The target was the HTH-type transcriptional regulator SarZ from Bacilli: MTLANQLCFSVYHASRLFIKFYQQALQPFALTYPQYLVLLALWEEDRQPLHALGEQLDFGSNTLTPLLKRMENKGWLTRQLGSSDHRQLIIQLTEKGRASKTAIFQAIRLCVTQQNIDPERYQSTLKQNHELIATLEKMLD

The starting binder was a nanobody, numbered sequentially along its chain: QVQLQESGGGLVQAGGSLRLSCAASGSTINKYIMTWYRQAPGKQREWVATMPVNGGKVYASSVEGRFTLSRDNAKNTVYLQMNSLKPEDTAVYYCNLDSMFSNYWGQGTQVTVSS

Computed backbone of the complex, before any changes:
């Protein structure tokens, strides 16, 4: 079985290409792909505990904590201790983070349009990938 | 080493206009994300507007429709055109140039809007 015929390599290679593609679209904002994923999660549901954000994105704390610190220093979000004895950081978008959503999506959309990606094929592939993820998650139980 | 010089501040009556300039030396301004912040006495620094490297423009809700970002690459300068000024716009305005690897601040220029 060749490398090109292995499903695991196909997914791995596609992942690396997505990261490269998104980093080109995100470069005007000085955002990395993992930072974009954080924004995407917070645009969907703001004011999340750090652990919930880590679970949603499948990021370990060793990766997420320094990533969030850099995003805070650049004015995208804040990290605030929760009230009382929780000792839990709450992650919240700044106004810059909220207001930038449309501009960031437009930059990504322009990159997609320039590459002539078919929207219907995009949705079909997304559905197939969700089914694969669900299967793999069950196998890892 | 990038150095930033803000200018164009001053005293203006409500409803008036000012154009702030942020001139850069030591590197070309089009490599950086350009952001204006402002800080009134006793208040935290407030985000005003951002120009990403691709030339897009994002504004805080308090200034949208009244303030306009622009860039002149030949003069290595970014501008903030401030129209329909209100007393609430009174602050020291700072420009910030940012990238993946560096972050530069100007010294600020005072804008005072009288009623």
């Amino acid at each position: 079985m060749t490398l090109a015929n292995q499903l695991c390599f196909s997914v791995y290679h596609a992942s690396r290409l997505f990261i490269k593609f998104y980093q080109q679209a995100l470069q005007p904002f000085a955002l990395t792909y993992p930072q974009y994923l954080v924004l995407l999660a917070l645009w969907e549901e703001d004011r999340q505990p750090l652990h919930a954000l880590g679970e949603q994105l499948d990021f370990g704390s060793n990766t997420l904590t320094p990533l969030l610190k850099r995003m805070e220093n650049k004015g995208w979000l804040t990290r605030q201790l929760g009230s009382s004895d929780h000792r839990q950081l709450i992650i919240q978008l700044t106004e810059k983070g909220r207001a930038s959503k449309t501009a960031i999506f437009q930059a990504i959309r322009l990159c997609v349009t320039q590459q002539n990606i078919d929207p219907e094929r995009y949705q079909s592939t997304l559905k197939q990938n969700h089914e694969l993820i669900a299967t793999l998650e069950k196998m890892l139980d | 080493q990038v150095q930033l010089q803000e200018s164009g501040g001053g005293l203006v009556q409500a409803g008036g206009s000012l154009r702030l300039s942020c001139a850069a030396s030591g590197s070309t301004i089009n490599k950086y994300i350009m952001t204006w912040y402002r800080q009134a006495p006793g208040k935290q620094r407030e985000w005003v507007a951002t120009m990403p490297v691709n030339g897009g423009k994002v504004y805080a809700s308090s200034v949208e429709g009244r303030f306009t970002l622009s860039r002149d690459n030949a003069k290595n300068t970014v501008y903030l055109q401030m129209n329909s000024l209100k007393p609430e716009d009174t602050a020291v305005y700072y420009c910030n140039l940012d990238s993946m690897f560096s972050n530069y601040w100007g010294q600020g220029t005072q804008v005072t809007v009288s009623s």

All structures and outcomes below were computational predictions, not laboratory measurements.

The first candidate made two changes to the binder, N54L and S99Y, and the predicted outcome for binding was a steep decline. In the parent sequence, N54 in CDR2 had rested on target P28, and S99 in CDR3 had formed a backbone hydrogen bond to target K74. The candidate could not be placed reliably, and neither mutation could be blamed individually.

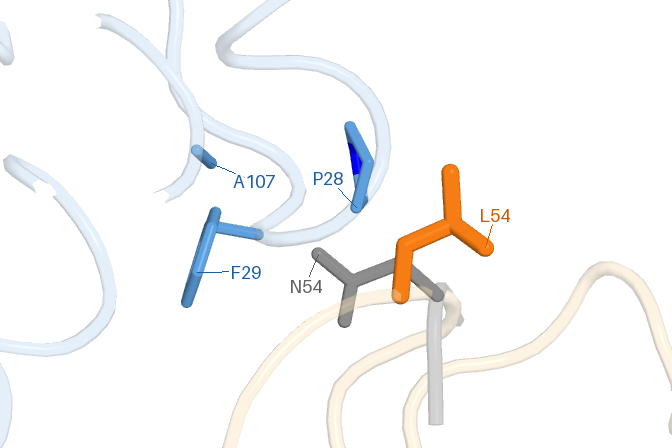
Binder mutation N54L near target P28, F29 and A107, with the old side chain gray, the new one orange and target residues blue. The close-ups each come from a single predicted structure, whose polar contacts are dashed; the text counts only contacts that most of the models share.

M100I in CDR3 was compared with the parent sequence, and the predicted advantage went to the parent. Isoleucine kept methionine's contact with target A30 and added a backbone hydrogen bond to target K74, so the contacts did not explain the decline.

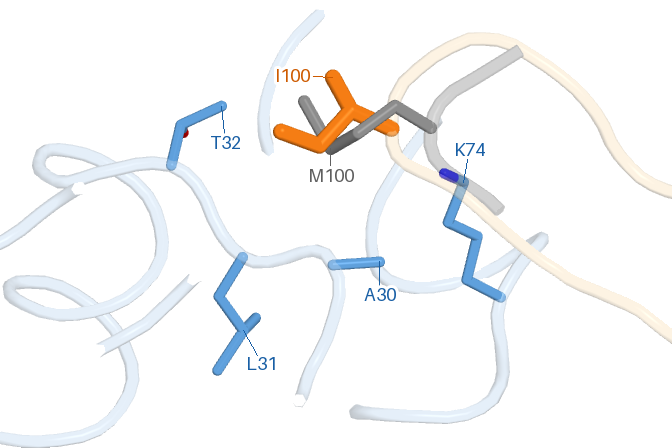
Binder mutation M100I near target A30, L31, T32 and K74.

The Y59R candidate was predicted to be a worse binder than the parent sequence. Both tyrosine and arginine only grazed target A99 from this CDR2 position, leaving the cost of the positive side chain unexplained.

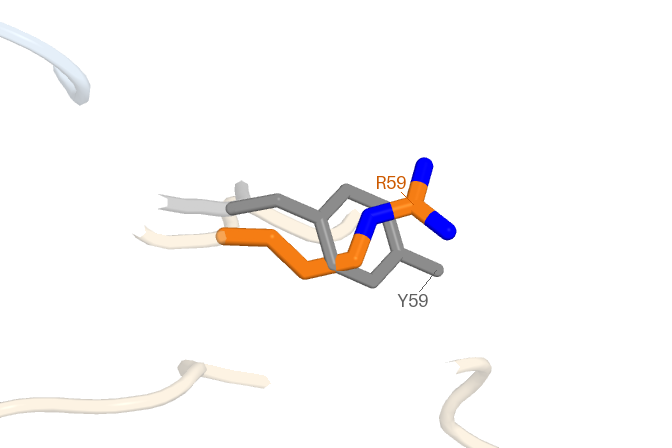
Binder mutation Y59R, with no target residue close enough to draw.

Together, P52A and S99T sharply lowered predicted binding. P52 in CDR2 had lain against target P28 and F29, while binder S99 had hydrogen-bonded to target K74. No dependable complex emerged to show which contacts had suffered.

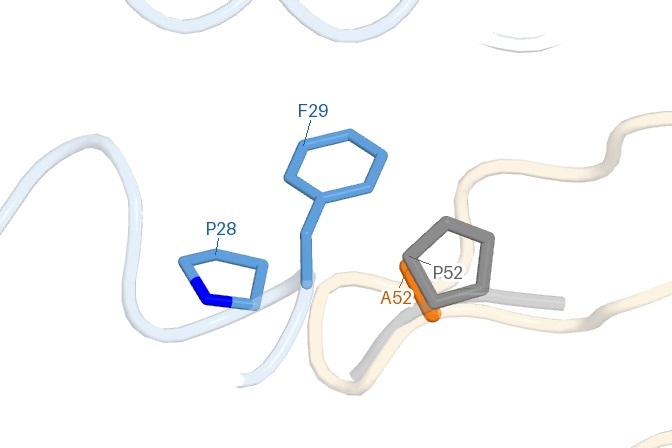
Binder mutation P52A beside target P28 and F29.

N54L was next combined with V58N, and the computed outcome was a large decline in binding. Besides the contact of binder N54 with target P28, this altered the packing of V58 in CDR2 against the target helix bearing A99 and S100. A polar amide may have suited that patch poorly, but the binding mode was uncertain and the mutations were not separated.

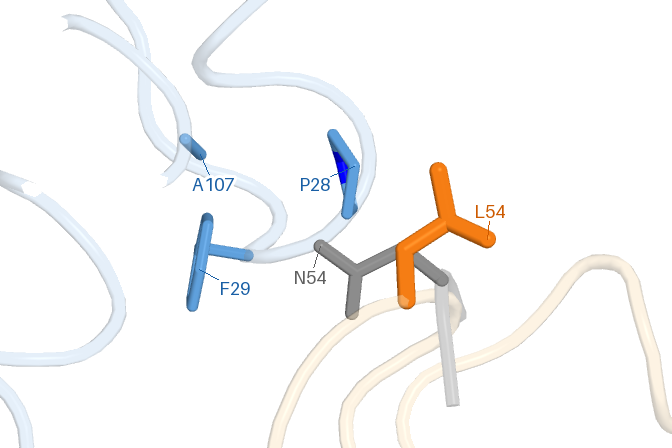
Binder mutation N54L with target P28, F29 and A107.

When N54E with N103R was set against the parent sequence, the parent held a wide advantage in predicted binding. The mutations put a negative charge where the binder had met nonpolar target P28, and a positive one where CDR3 had brushed target K74. Either could have been unfavorable, though no trustworthy placement was obtained.

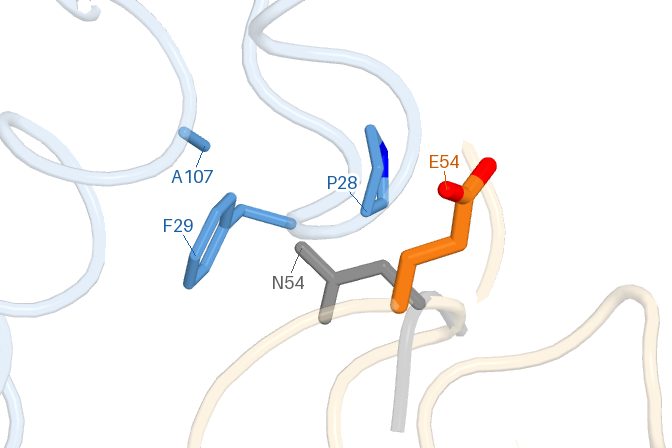
Binder mutation N54E near target P28, F29 and A107.

The candidate carrying D98T and M100T was modelled as a far worse binder than the parent sequence. It gave up the CDR3 carboxylate that had formed a salt bridge with target K74 and shortened the side chain lying on target A30. Its position on the target was unresolved.

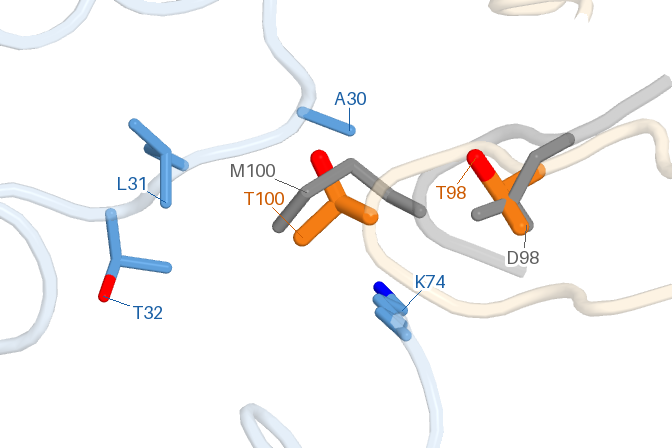
Binder mutations D98T and M100T near target A30, L31, T32 and K74.

On its own, M100T lowered predicted binding. Threonine made a backbone hydrogen bond to target K74 but lost the packing on target A30. The decline was milder than with D98T included, suggesting that removing the aspartate had added to the earlier loss.

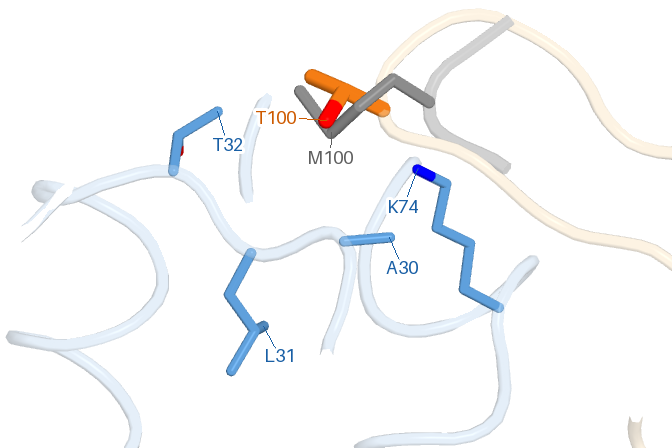
Binder mutation M100T beside target A30, L31, T32 and K74.

The mutation V53S was made in CDR2, and the predicted outcome was an improvement in binding. Serine kept the backbone-to-backbone hydrogen bond with target P28 without valine's packing on that residue, and binder M100 gained contact with target T32. A small polar side chain may have let the binder settle more favorably. This candidate became the parent sequence.

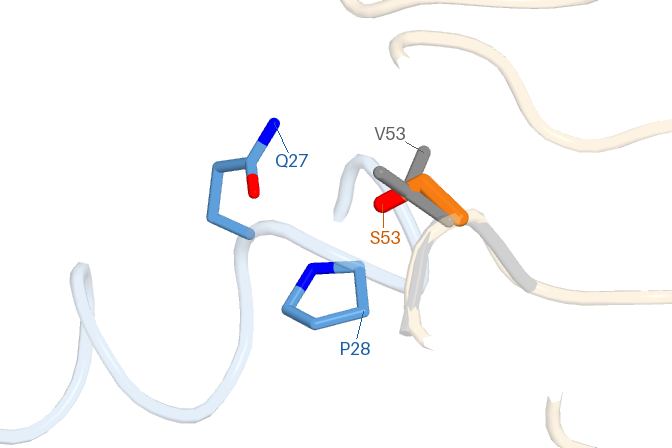
Binder mutation V53S beside target Q27 and P28.

P52I with N54Y was weighed against the new parent sequence, and predicted binding strongly favored the parent. Isoleucine retained target F29 but lost target P28, and tyrosine left P28 without finding a stable partner. Although binder S53 gained a hydrogen bond to the backbone of target P28, the lost packing around that proline probably mattered more.

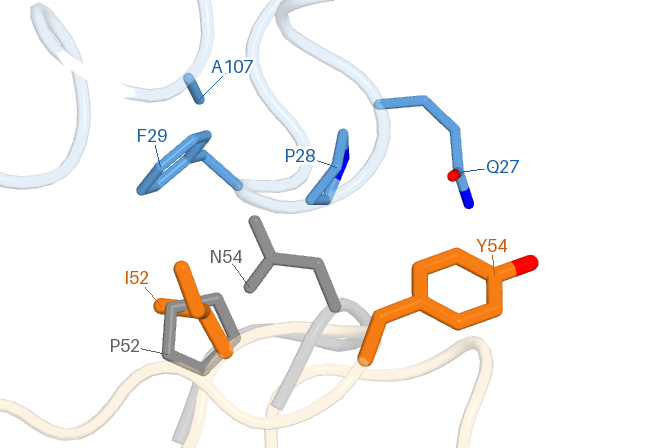
Binder mutations P52I and N54Y near target Q27, P28, F29 and A107.

The candidate with D98S and M100T was predicted to bind neither better nor worse than the parent sequence, which was retained. Serine lay against target K74 as aspartate had, while threonine exchanged packing on target A30 and T32 for a backbone hydrogen bond to target K74. Binder D98 showed no salt bridge in this parent, which perhaps made it easier to replace.

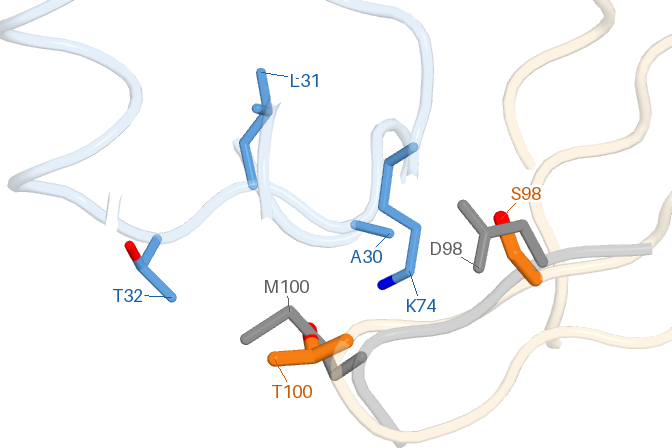
Binder mutations D98S and M100T near target A30, L31, T32 and K74.

In combination, V58I and D98E raised predicted binding. Where valine had contacted only target A99 in this parent, the larger isoleucine reached A99, S100 and A103 along the target helix. Glutamate stayed against target K74. Elsewhere, binder I33 gained packing on target P28, and binder S99 lost its backbone hydrogen bond to target K74. Fuller coverage of the helix was a plausible cause, but neither mutation was tested alone. Both were carried forward.

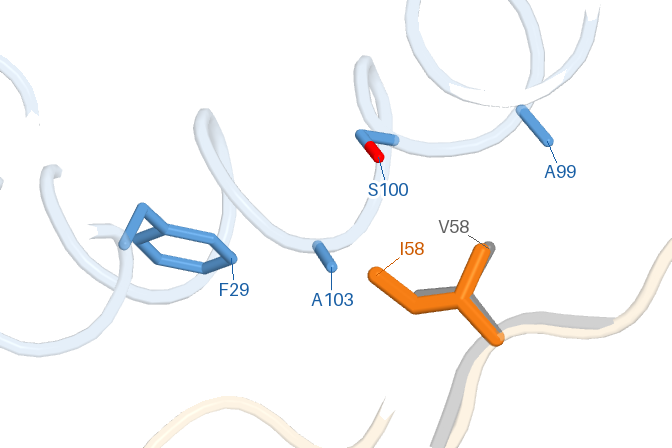
Binder mutation V58I near target F29, A99, S100 and A103.

P52M and E98W were then introduced, and the expected outcome for binding was a severe decline. A flexible chain replaced the compact ring on target P28 and F29, and a bulky aromatic group replaced the acid beside target K74. Either might have disturbed the fit, but the candidate had no reliable binding mode to inspect.

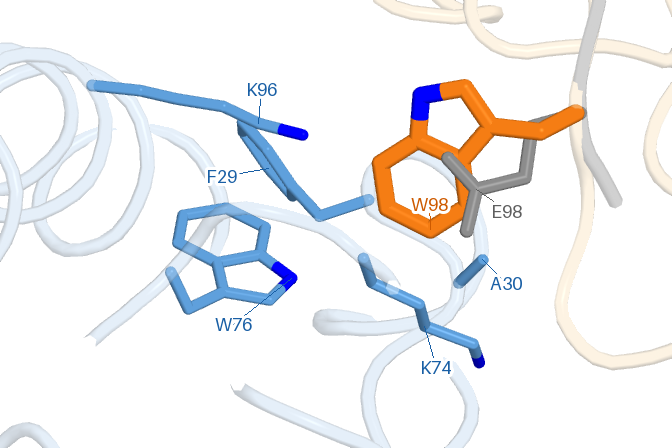
Binder mutation E98W, overlaid on the parent's pose, near target F29, A30, K74, W76 and K96.

I33M with G56A was compared with the parent sequence, and the advantage in predicted binding went to the candidate. In CDR1, isoleucine had touched target P28, F29 and A30, whereas methionine lay against target F29 and W76, aromatic residues that generally suit its flexible, sulfur-containing chain. In CDR2, alanine grazed target A103, where glycine had made no lasting contact. Binder S53 and M100 also gained packing on target P28 and L31, respectively. The two mutations entered the parent sequence together, their separate contributions unknown.

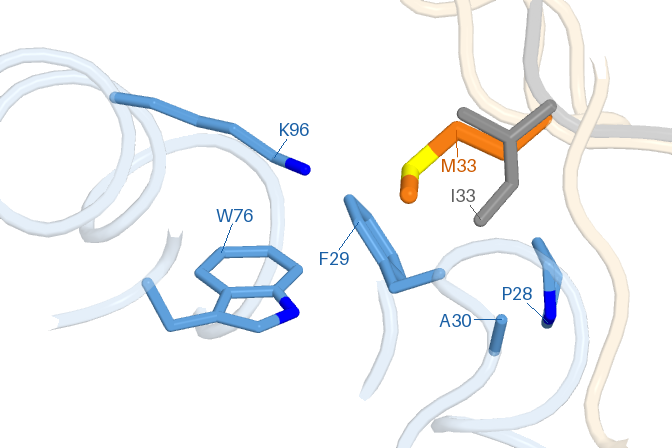
Binder mutation I33M near target P28, F29, A30, W76 and K96.

The candidate with P52A and S99G was computed to bind about as well as the parent sequence and was not adopted. Alanine preserved proline's contacts with target P28 and F29, and glycine, like serine, only skimmed target A30 and K74. Proline was thus apparently dispensable here, and the earlier decline with P52A may have reflected S99T or the different parent.

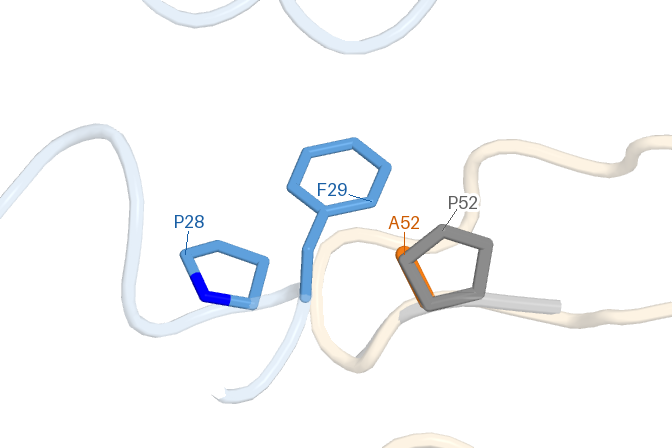
Binder mutation P52A with target P28 and F29.

By itself, M33E greatly lowered predicted binding. Glutamate still touched target F29 and formed a salt bridge with target K96, but it lost target W76. The ion pair presumably could not repay the lost packing and the cost of placing a charge against an aromatic patch.

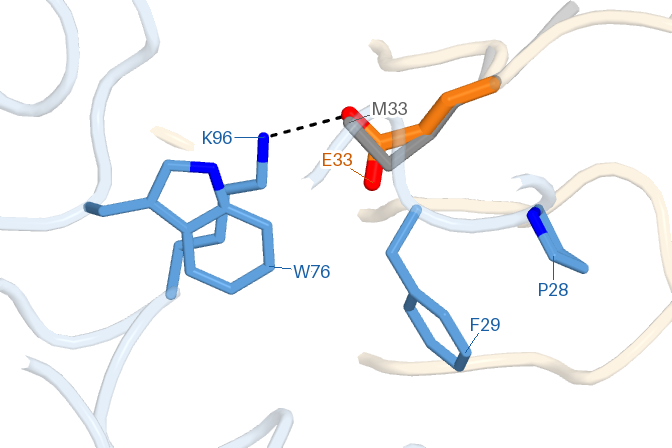
Binder mutation M33E near target P28, F29, W76 and K96.

M100T was made again in the current parent sequence, and the predicted outcome was essentially no change in binding. Threonine traded packing on target A30, L31 and T32 for a backbone hydrogen bond to target K74, and binder K31 gained a backbone hydrogen bond to target Q27. These bonds may have offset the lost packing in this background. The mutation was not kept.

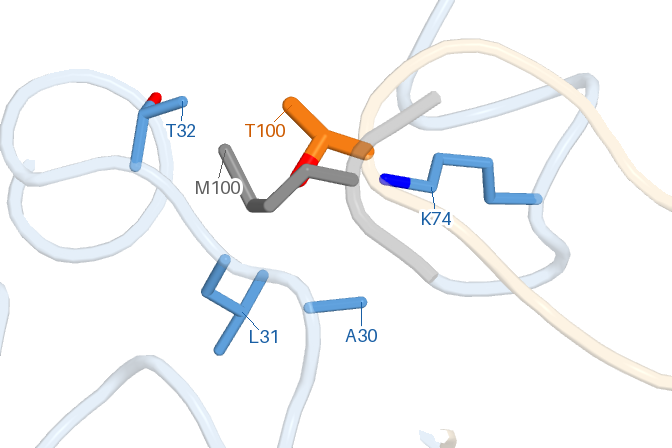
Binder mutation M100T with target A30, L31, T32 and K74.

The best design carried I33M, V53S, G56A, V58I and D98E, had a confidently modelled interface and was predicted to bind far better than the start: QVQLQESGGGLVQAGGSLRLSCAASGSTINKYMMTWYRQAPGKQREWVATMPSNGAKIYASSVEGRFTLSRDNAKNTVYLQMNSLKPEDTAVYYCNLESMFSNYWGQGTQVTVSS

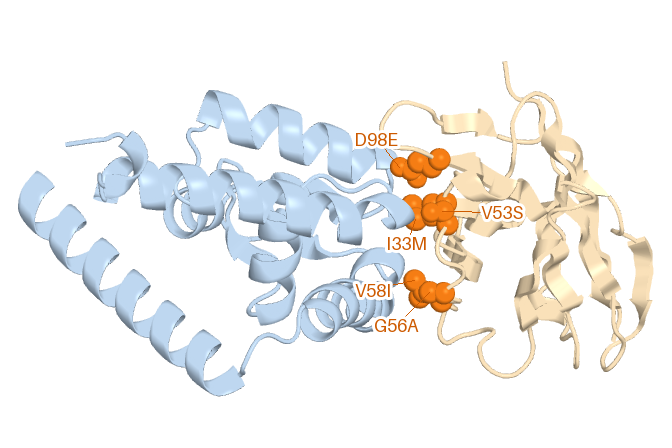
The final complex, with the target pale blue, the binder pale orange and side chains that differ from the start as orange spheres.

Overall, the predictions favored nonpolar side chains on two target patches: methionine at binder position 33 against F29 and W76, and isoleucine at binder position 58 along A99, S100 and A103, although each arrived with a second mutation. Around target P28 and F29, they favored a compact CDR2, with proline (or, in one context, alanine) at 52, serine and its backbone hydrogen bond at 53, and asparagine at 54.

In CDR3, the favored design placed acidic E98 against target K74 and in a salt bridge with target K96, and laid M100 across target A30, L31 and T32. Threonine at binder position 100 was tolerated only in later parents. Two framework residues, never varied, completed the interface: W47 packed against target E95, K96 and A99, and S61 hydrogen-bonded to target E95.

The predictions disfavored glutamate at binder position 33, arginine at 59 and isoleucine at 100. They also disfavored every candidate with a larger side chain at 52, a replacement at 54, asparagine at 58, or threonine or tryptophan at 98, though that evidence came only from paired mutations.